# Binder Substitutions on Ribosome-Binding Factor A: Worked Problems

The target is ribosome-binding factor A from the Parcubacteria group, possibly one domain of it.

Target sequence: MATLRRIERINQLVREEVTKIIDRELEFPDGTLVTITRVAASLDALHANVYFSALGMTAEDALAELEKNIYHIQQMVNRRLRMRPVPKIRFAPDVEEENRERVERSLAAAKREDEGKL

Starting binder, a 69-residue minibinder: MSLSEYVRQAIKFVKGIDDWEDRVALHPLLEALLEAPDSGDSEASAELISAIDRVLRRAIKRKLRKALQ

Computed backbone of the complex, before any changes:
Amino acid sequence: MATLRRIERINQLVREEVTKIIDRELEFPDGTLVTITRVAASLDALHANVYFSALGMTAEDALAELEKNIYHIQQMVNRRLRMRPVPKIRFAPDVEEENRERVERSLAAAKREDEGKL
Amino acid sequence: MSLSEYVRQAIKFVKGIDDWEDRVALHPLLEALLEAPDSGDSEASAELISAIDRVLRRAIKRKLRKALQ
């Protein structure tokens, strides 16, 4: 379905651009990191939930900082995405998976890239 | 250098990495290393450090390749 492929592309674009915007435009304390883990755009592409994980700070504190800057972040997203409509974003912490499972996937991915070049 | 200092320095390099896949791979590894006890399983910490190193090296190579284009 063309709509599903479009939503997947929207998820990719929002994910990539919000990651850059957060790093370049927001200042989080030394020793902290906020990472966009998943984006879920609505089928009509008018809204997108942007999920994040935080280390070195609580998810609640990270969410508060993101929400404090949401208008600026949205303006940057609107300028960077070459699509219409541009989804209205909302941040939420990604609390669905255990950290252990995320670690195991990251370890496997790191090993596959090195070993796959036999 | 201490484990905490290693993680703090690695976070600085991660913030210079724009590629989403590299960020998503590094985040849980760094989080796990921060939560590792000092007297814990040193083999598990070494495995985490090795994986972090591999992803950082990949990300640096990707960034340098892009700069040369």
């Amino acid at each position: 379905m063309a709509t599903l492929r479009r939503i997947e592309r929207i998820n990719q674009l929002v994910r990539e651009e919000v990651t850059k915007i957060i790093d370049r435009e927001l200042e989080f304390p030394d020793g902290t990191l906020v990472t966009i883990t998943r984006v879920a755009a609505s089928l009509d592409a008018l809204h997108a939930n942007v999920y994040f994980s935080a280390l070195g700070m609580t998810a609640e504190d990270a969410l508060a900082e993101l929400e404090k800057n949401i208008y600026h972040i949205q303006q940057m997203v609107n300028r960077r995405l070459r699509m219409r409509p541009v989804p209205k974003i909302r941040f939420a912490p990604d609390v669905e998976e255990e950290n252990r499972e995320r670690v195991e996937r990251s370890l496997a991915a790191a090993k596959r890239e090195d070993e796959g070049k036999l | 250098m201490s484990l905490s200092e290693y993680v703090r320095q690695a976070i600085k390099f991660v913030k210079g990495i724009d590629d989403w896949e590299d960020r998503v791979a590094l985040h849980p590894l760094l989080e796990a290393l921060l939560e590792a006890p000092d007297s814990g399983d040193s083999e598990a910490s070494a495995e985490l450090i090795s994986a972090i190193d591999r992803v950082l090296r990949r990300a640096i190579k990707r960034k340098l390749r892009k700069a040369l284009q």

The structures and effects below are computed by a structural model; they are likely, but no experiment has verified them.

## Helix 2 against the target strands

Trial 1. The incumbent, meaning the best design so far, is the starting design. Its W20 sits on helix 2. What does W20H do to the complex?

Prediction: W20H is predicted to be harmless, neither better nor worse than the incumbent, which stays as it is. W20 packs on target R15 and hydrogen-bonds to the backbone of target I36. H20 still packs on R15, adds a hydrogen bond to it, and reaches T37, but the bond to I36 is gone. Elsewhere, the binder's H27 loses its hydrogen bond to target S53. Gains and losses plausibly cancel, since histidine is smaller than tryptophan but still aromatic and polar.

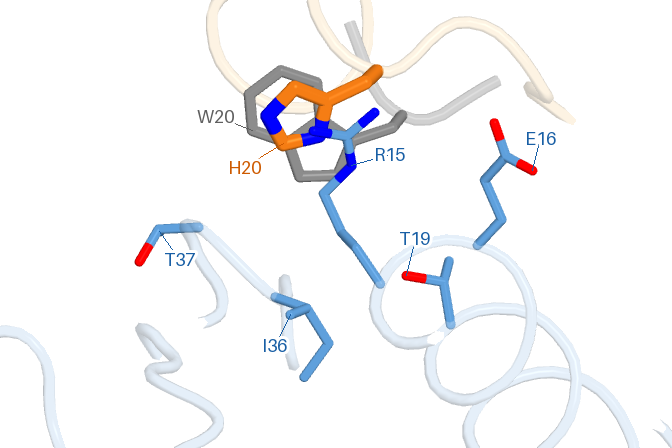
Close-up of W20H with target residues R15, E16, T19, I36 and T37; the old side chain is gray, the new one orange and the target blue. The close-ups each come from a single predicted structure, whose polar contacts are dashed; the discussion ignores those that don't recur across predictions.

Trial 2. V14 is on helix 1, A25 and L30 on helix 2. What follows from V14L + A25M + L30K?

Prediction: the trio is predicted to be severely harmful, and the incumbent stays. In the incumbent, V14 packs on target L33, the backbone of A25 hydrogen-bonds to target S106, and L30 lies loosely near target L33 and L55. With all three changed, the model no longer settles on a placement for the binder, so there are no new contacts to read. Lysine's charge near two leucines is a possible cause, but the trial cannot separate the three substitutions.

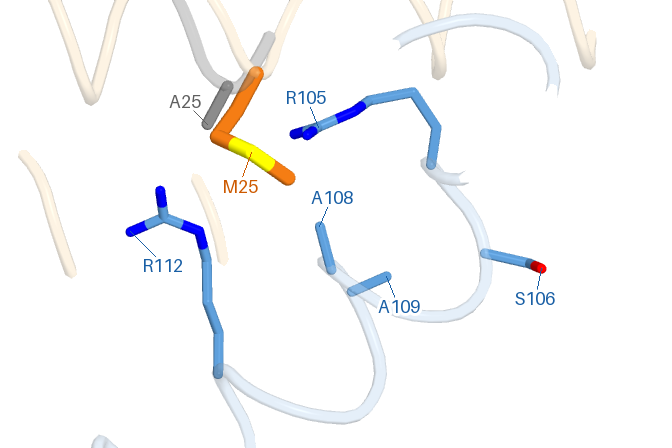
Close-up of A25M with target residues R105, S106, A108, A109 and R112.

Trial 3. H27 is in the middle of helix 2. How does the complex respond to H27E?

Prediction: H27E is predicted to destabilize the complex strongly; the incumbent is kept. H27 is the busiest binder residue here, packing on target L33, T35, S53, A54 and L55 and hydrogen-bonding to T35 and S53. With E27 the model finds no dependable placement. Because this substitution is alone, the loss belongs to it. A likely reason is that glutamate brings a negative charge into a patch that is partly greasy.

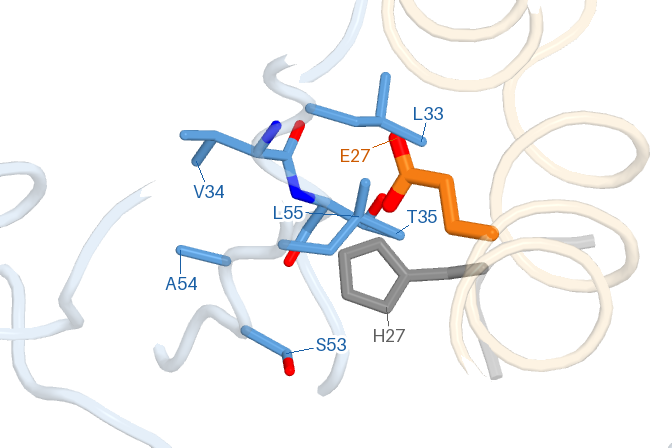
Close-up of H27E, the variant laid onto the earlier design's pose, with target residues L33, V34, T35, S53, A54 and L55.

## The loop after helix 1 and the middle of helix 2

Trial 4. D18 lies in the loop between helices 1 and 2, A25 on helix 2 and R58 on helix 3. What is the effect of D18N + A25S + R58H?

Prediction: together these are predicted to be harmless, with no real change in either direction, and the incumbent stays. D18 forms a salt bridge with target R24 but also sits near target D23, a like charge. N18 gives up both the attraction and the repulsion, which may be why little changes, and touches T19, K20 and D23 only lightly. S25 keeps the backbone hydrogen bond to target S106. H58 still packs on target E113 without the salt bridge R58 made. H27 also loses its packing on L33 and its hydrogen bond to S53.

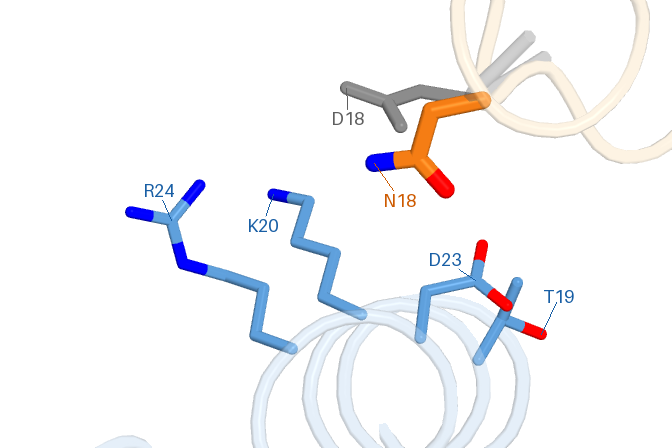
Close-up of D18N with target residues T19, K20, D23 and R24.

Trial 5. L30 is on helix 2. What happens with L30D?

Prediction: L30D is predicted to be severely harmful, so the incumbent remains. L30 has only light contact with target L33 and L55, yet with D30 the model cannot place the binder reliably. The substitution is alone, so position 30 is sensitive in its own right. Aspartate's charge is probably unwelcome beside two leucines, although such slight contacts do not fully explain so large an effect.

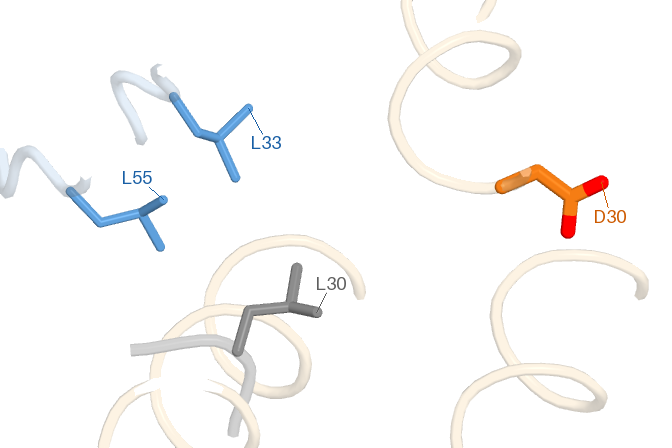
Close-up of L30D, the variant laid onto the earlier design's pose, with target residues L33 and L55.

## Helix 3 against the target's last helix

Trial 6. A51 is on helix 3. Does A51V alter the complex?

Prediction: A51V is predicted to make no appreciable difference, and the incumbent stays. A51 only grazes target L107 and A110, whereas V51 packs on both. At the same time the binder's E47 loses its packing on L107. The larger hydrophobic side chain may simply take over a contact that a neighbor had supplied.

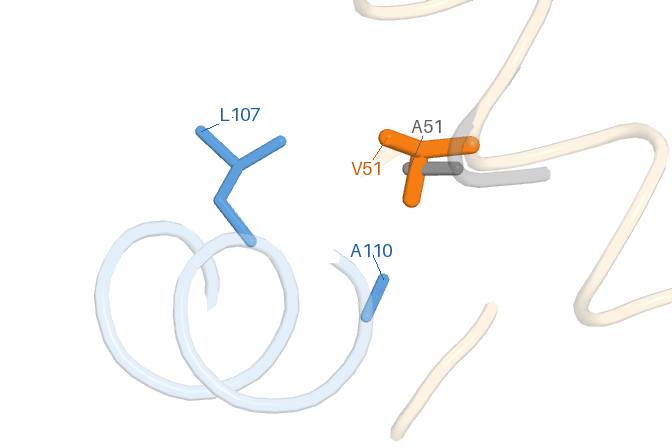
Close-up of A51V with target residues L107 and A110.

Trial 7. R54 is also on helix 3. What does R54Y do?

Prediction: R54Y is predicted to be harmless, about level with the incumbent, which is retained. R54 packs on target D114 and forms a salt bridge with it. Y54 loses that charge pairing but packs on target A110 and E113 instead. The tyrosine's broad aromatic surface plausibly makes up for the missing charge.

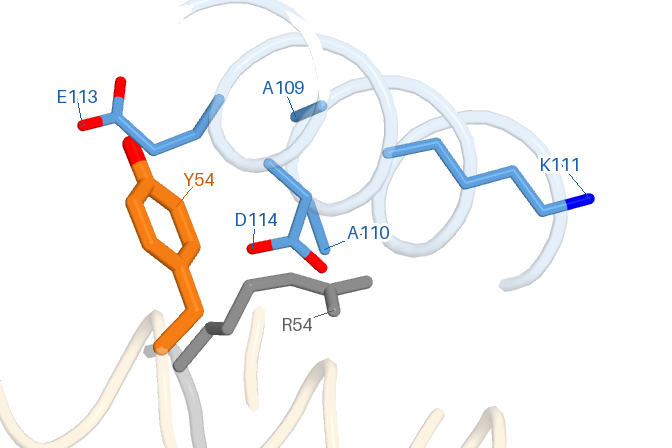
Close-up of R54Y with target residues A109, A110, K111, E113 and D114.

## Helices 1 and 2 around the central strands

Trial 8. R8 is on helix 1, W20 and H27 on helix 2. What comes of R8N + W20V + H27F?

Prediction: the combination is predicted to destabilize the complex strongly, and the incumbent is unchanged. R8 lies lightly against target D30 and G31, W20 contacts R15 and the I36 backbone, and H27 both packs and hydrogen-bonds on the strands. The variant has no trustworthy placement. Phenylalanine cannot make the side-chain hydrogen bonds of H27, which may contribute, but the three effects are not separated.

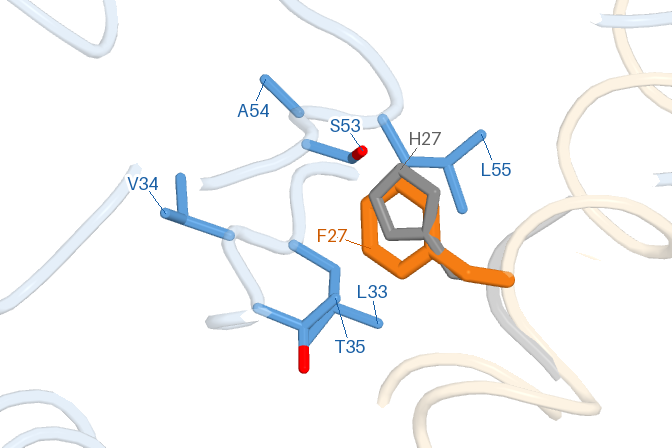
Close-up of H27F with target residues L33, V34, T35, S53, A54 and L55.

Trial 9. K15 is on helix 1, A25 on helix 2 and R54 on helix 3. How does K15A + A25S + R54P fare?

Prediction: this trio is predicted to be severely harmful; the incumbent stays. K15 hydrogen-bonds to the backbone of target T32 and packs on target L33, while A15 only skims D23, T32 and L33. S25 and P54 keep no lasting contact with the target, so the links to S106 and D114 disappear. The binder's R23 gains packing on target T35. Proline tends to disrupt a helix, so R54P is one suspect, but no single substitution can be blamed.

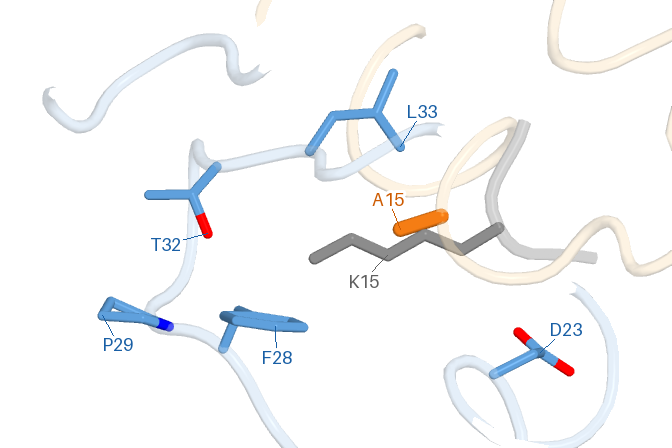
Close-up of K15A with target residues D23, F28, P29, T32 and L33.

Trial 10. P28 is on helix 2. What is the effect of P28A?

Prediction: P28A is predicted to be helpful, a plain improvement, and it is carried forward in the new incumbent. A28 packs on target R102 and V103 just as P28 did. Nearby, R23 now packs on target T35 and L30 on target L55, while the A25 backbone hydrogen bond to S106 and the E47 packing on L107 are lost. Alanine suits a helix better than proline, so the gain may come from the binder's own helix rather than from position 28's contacts.

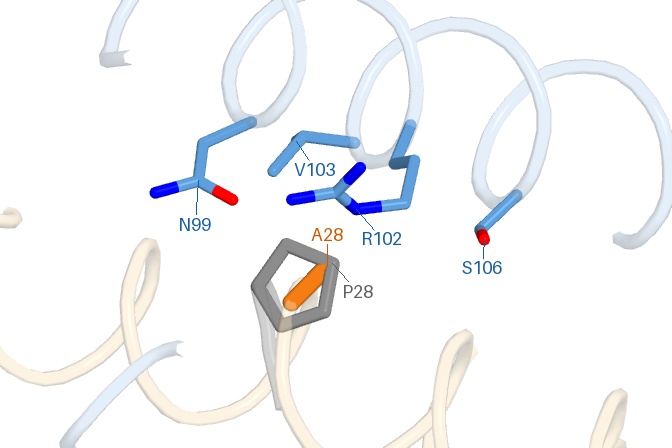
Close-up of P28A with target residues N99, R102, V103 and S106.

## Around target L107

Trial 11. L48 is on helix 3. In the incumbent carrying P28A, what does L48Q do?

Prediction: L48Q is predicted to be harmful, clearly though not drastically, and the incumbent stays. L48 packs on target L107; Q48 has no lasting contact with the target. The binder's A28 and A32 also lose their packing on R102 and V103. A polar glutamine is probably a poor partner for a leucine.

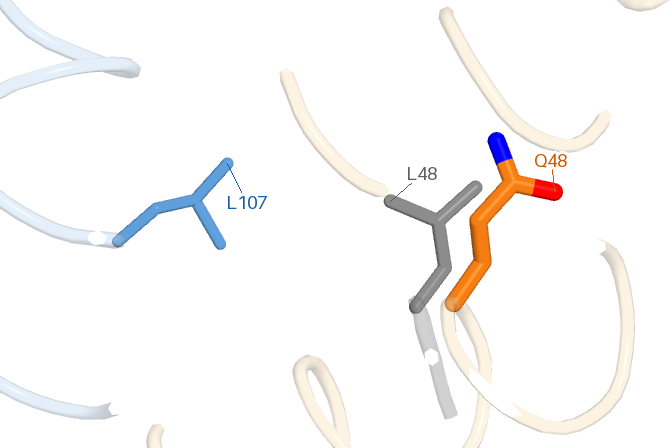
Close-up of L48Q with target residue L107.

Trial 12. R23 and H27 are on helix 2, L48 on helix 3. What follows from R23Y + H27Y + L48F?

Prediction: the set is predicted to be strongly destabilizing, and the incumbent remains. R23 forms a salt bridge with target D23, hydrogen-bonds to the backbone of V34 and packs on T35. H27 packs and hydrogen-bonds across the strands, and L48 covers L107. The model gives no dependable placement for the variant. Tyrosine cannot replace arginine's positive charge opposite D23, a plausible part of the loss, but the shares of the three are unknown.

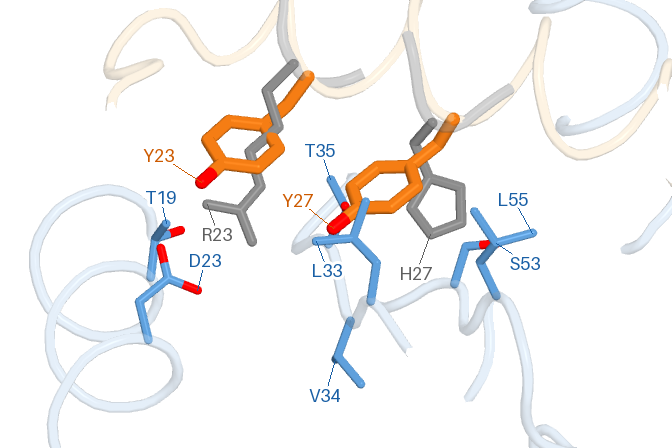
Close-up of H27Y and R23Y, the variant laid onto the earlier design's pose, with target residues T19, D23, L33, V34, T35, S53 and L55.

Trial 13. R8 is on helix 1, A25 and L29 on helix 2. What is the result of R8Y + A25S + L29V?

Prediction: the trio is predicted to be severely harmful, so the incumbent is kept. R8 packs on target G31 and forms a salt bridge with target D30; Y8 packs on both but has no charge to pair. S25 grazes S106 as A25 did. L29 packs on S106 and L107, while the smaller V29 reaches only L107. Packing by the binder's I11 on L55, and by its V24 and A28 on R102, is lost too, against one gained salt bridge from D18 to target R24. Less charge pairing and less packing fit the outcome, without showing which substitution matters most.

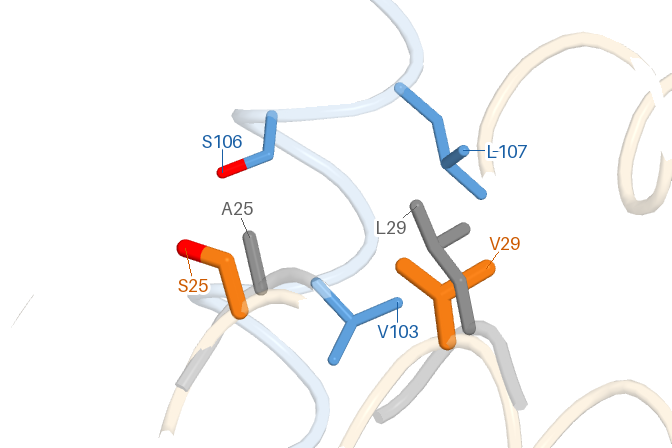
Close-up of L29V and A25S with target residues V103, S106 and L107.

Trial 14. K15 is on helix 1, E47 and A51 on helix 3. How does the complex take K15E + E47R + A51I?

Prediction: it is predicted to be destabilized strongly, and the incumbent stays. K15 bonds to the T32 backbone and packs on L33, E47 forms a salt bridge with target K111, and A51 lies lightly near L107 and A110. No reliable placement emerges for the variant. E47R would set a positive charge against K111, a likely source of repulsion, though the other two substitutions may matter as much.

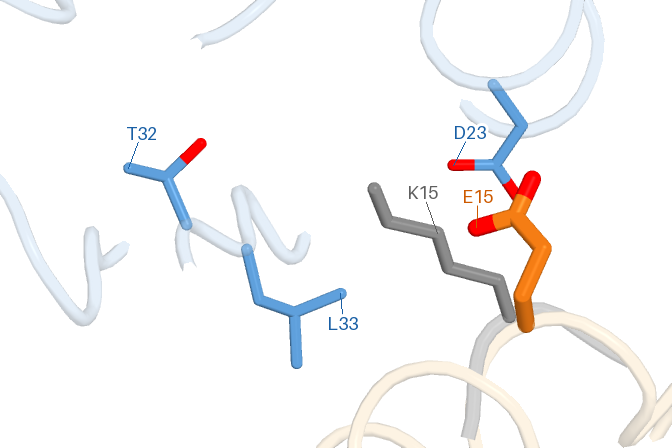
Close-up of K15E, the variant laid onto the earlier design's pose, with target residues D23, T32 and L33.

## From target S106 to the L33 and L55 patch

Trial 15. W20, A25 and E31 are all on helix 2. What does W20H + A25E + E31I do?

Prediction: the trio is predicted to stabilize the complex, a plain gain, and all three substitutions are carried forward with P28A. W20 packs on R15 and T37 and bonds to the I36 backbone; H20 keeps the packing and instead hydrogen-bonds to R15 and the T37 backbone. A25 only grazes S106, while E25 packs on it and hydrogen-bonds to it. I31 packs on L55 as E31 did, and a greasy side chain plausibly suits that leucine better. Contacts also shift elsewhere: V24 gains T37, and H27 gains V34 and the S53 backbone but loses L55. K15 loses its T32 bond and A28 its V103 packing. Credit belongs to the trio, not to any one member.

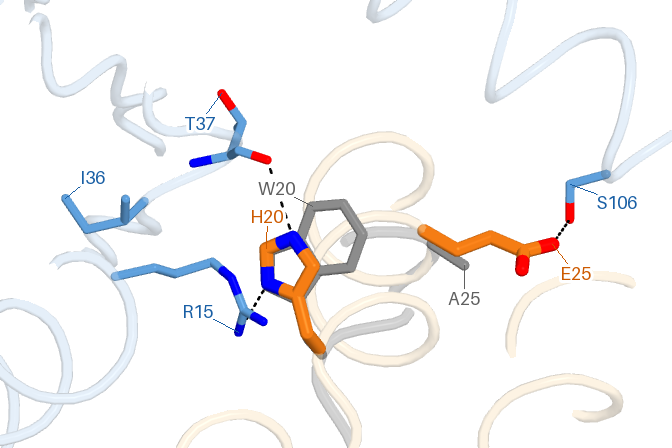
Close-up of W20H and A25E with target residues R15, I36, T37 and S106.

Trial 16. V14 is on helix 1, A51 and R62 on helix 3. What happens with V14T + A51V + R62I?

Prediction: the trio is predicted to be harmful, a plain setback, and the incumbent stays. T14 still packs on L33, V51 packs on L107, and position 62 has no lasting target contact before or after. R54 gains a salt bridge with D114 and a hydrogen bond to the A110 backbone, and E47 packs on L107. Against this, R23 loses its bond to T35, V24 its packing on T37 and L48 its packing on L107. Threonine is more polar than valine, which may suit L33 less well, but the contacts do not settle the cause.

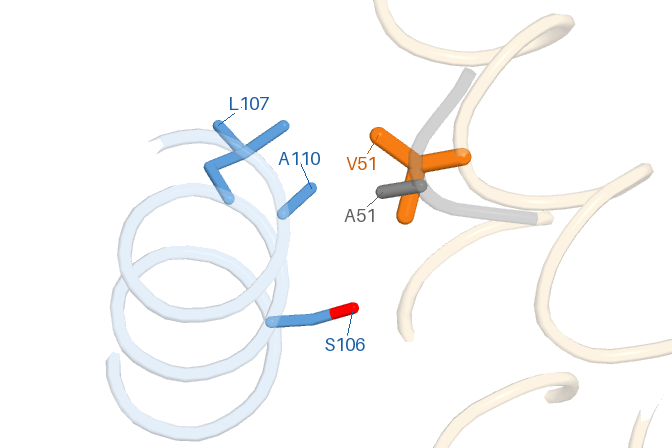
Close-up of A51V with target residues S106, L107 and A110.

Trial 17. I17 is in the loop after helix 1, L34 on helix 2 and A51 on helix 3. What is the effect of I17V + L34N + A51V?

Prediction: this set is predicted to be harmless, on a par with the incumbent, which stays. Position 17 has no lasting target contact either way, and N34 packs on L55 as L34 did. V51 and E47 gain packing on L107 while L48 loses it, so that leucine stays covered. K15 regains its T32 backbone bond and R54 gains one to the A110 backbone, while H27 loses V34 and R54 loses A109. The exchanges may roughly balance.

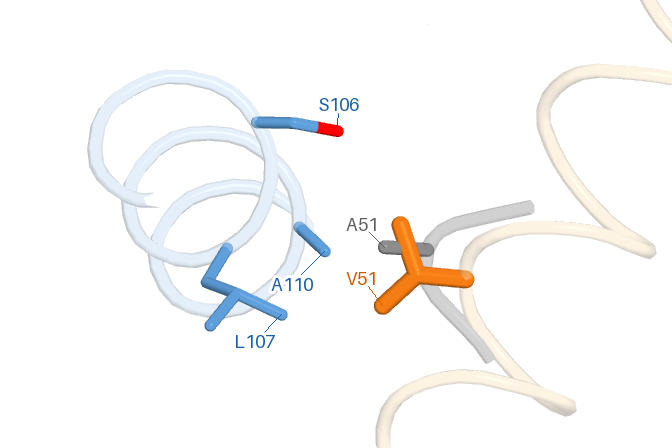
Close-up of A51V with target residues S106, L107 and A110.

## The complete complex

The best design overall is the incumbent from trial 15. It differs from the starting binder by W20H + A25E + P28A + E31I and is predicted to be far better.

Final binder: MSLSEYVRQAIKFVKGIDDHEDRVELHALLIALLEAPDSGDSEASAELISAIDRVLRRAIKRKLRKALQ

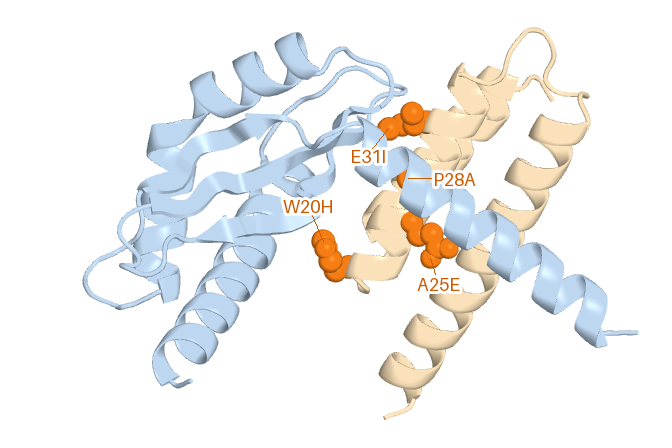
The whole final complex, with the target pale blue, the binder pale orange and the side chains that differ from the start as orange spheres.

## What this target wants from a binder

The predictions favor a helix 2 that carries most of the interface. Facing the strands, position 27 favors histidine, which packs and hydrogen-bonds at once. Glutamate fails there alone; phenylalanine and tyrosine fail only in company, so the case against them is weaker. Position 30 favors leucine near L33 and L55, and an acidic side chain is best avoided.

At position 28, alanine is favored over proline. Histidine at 20, glutamate at 25 and isoleucine at 31 are favored as a set; histidine at 20 is merely neutral alone in the starting design.

On helix 3, position 48 favors a hydrophobic side chain over glutamine against L107. Position 51 tolerates valine, and position 54 accepts arginine or tyrosine; proline there is suspect but untested alone.

Basic side chains at 8, 15 and 23 match the acidic or backbone partners nearby, and every set that replaces one does badly. None was changed alone, so keeping them is the cautious choice rather than a settled rule.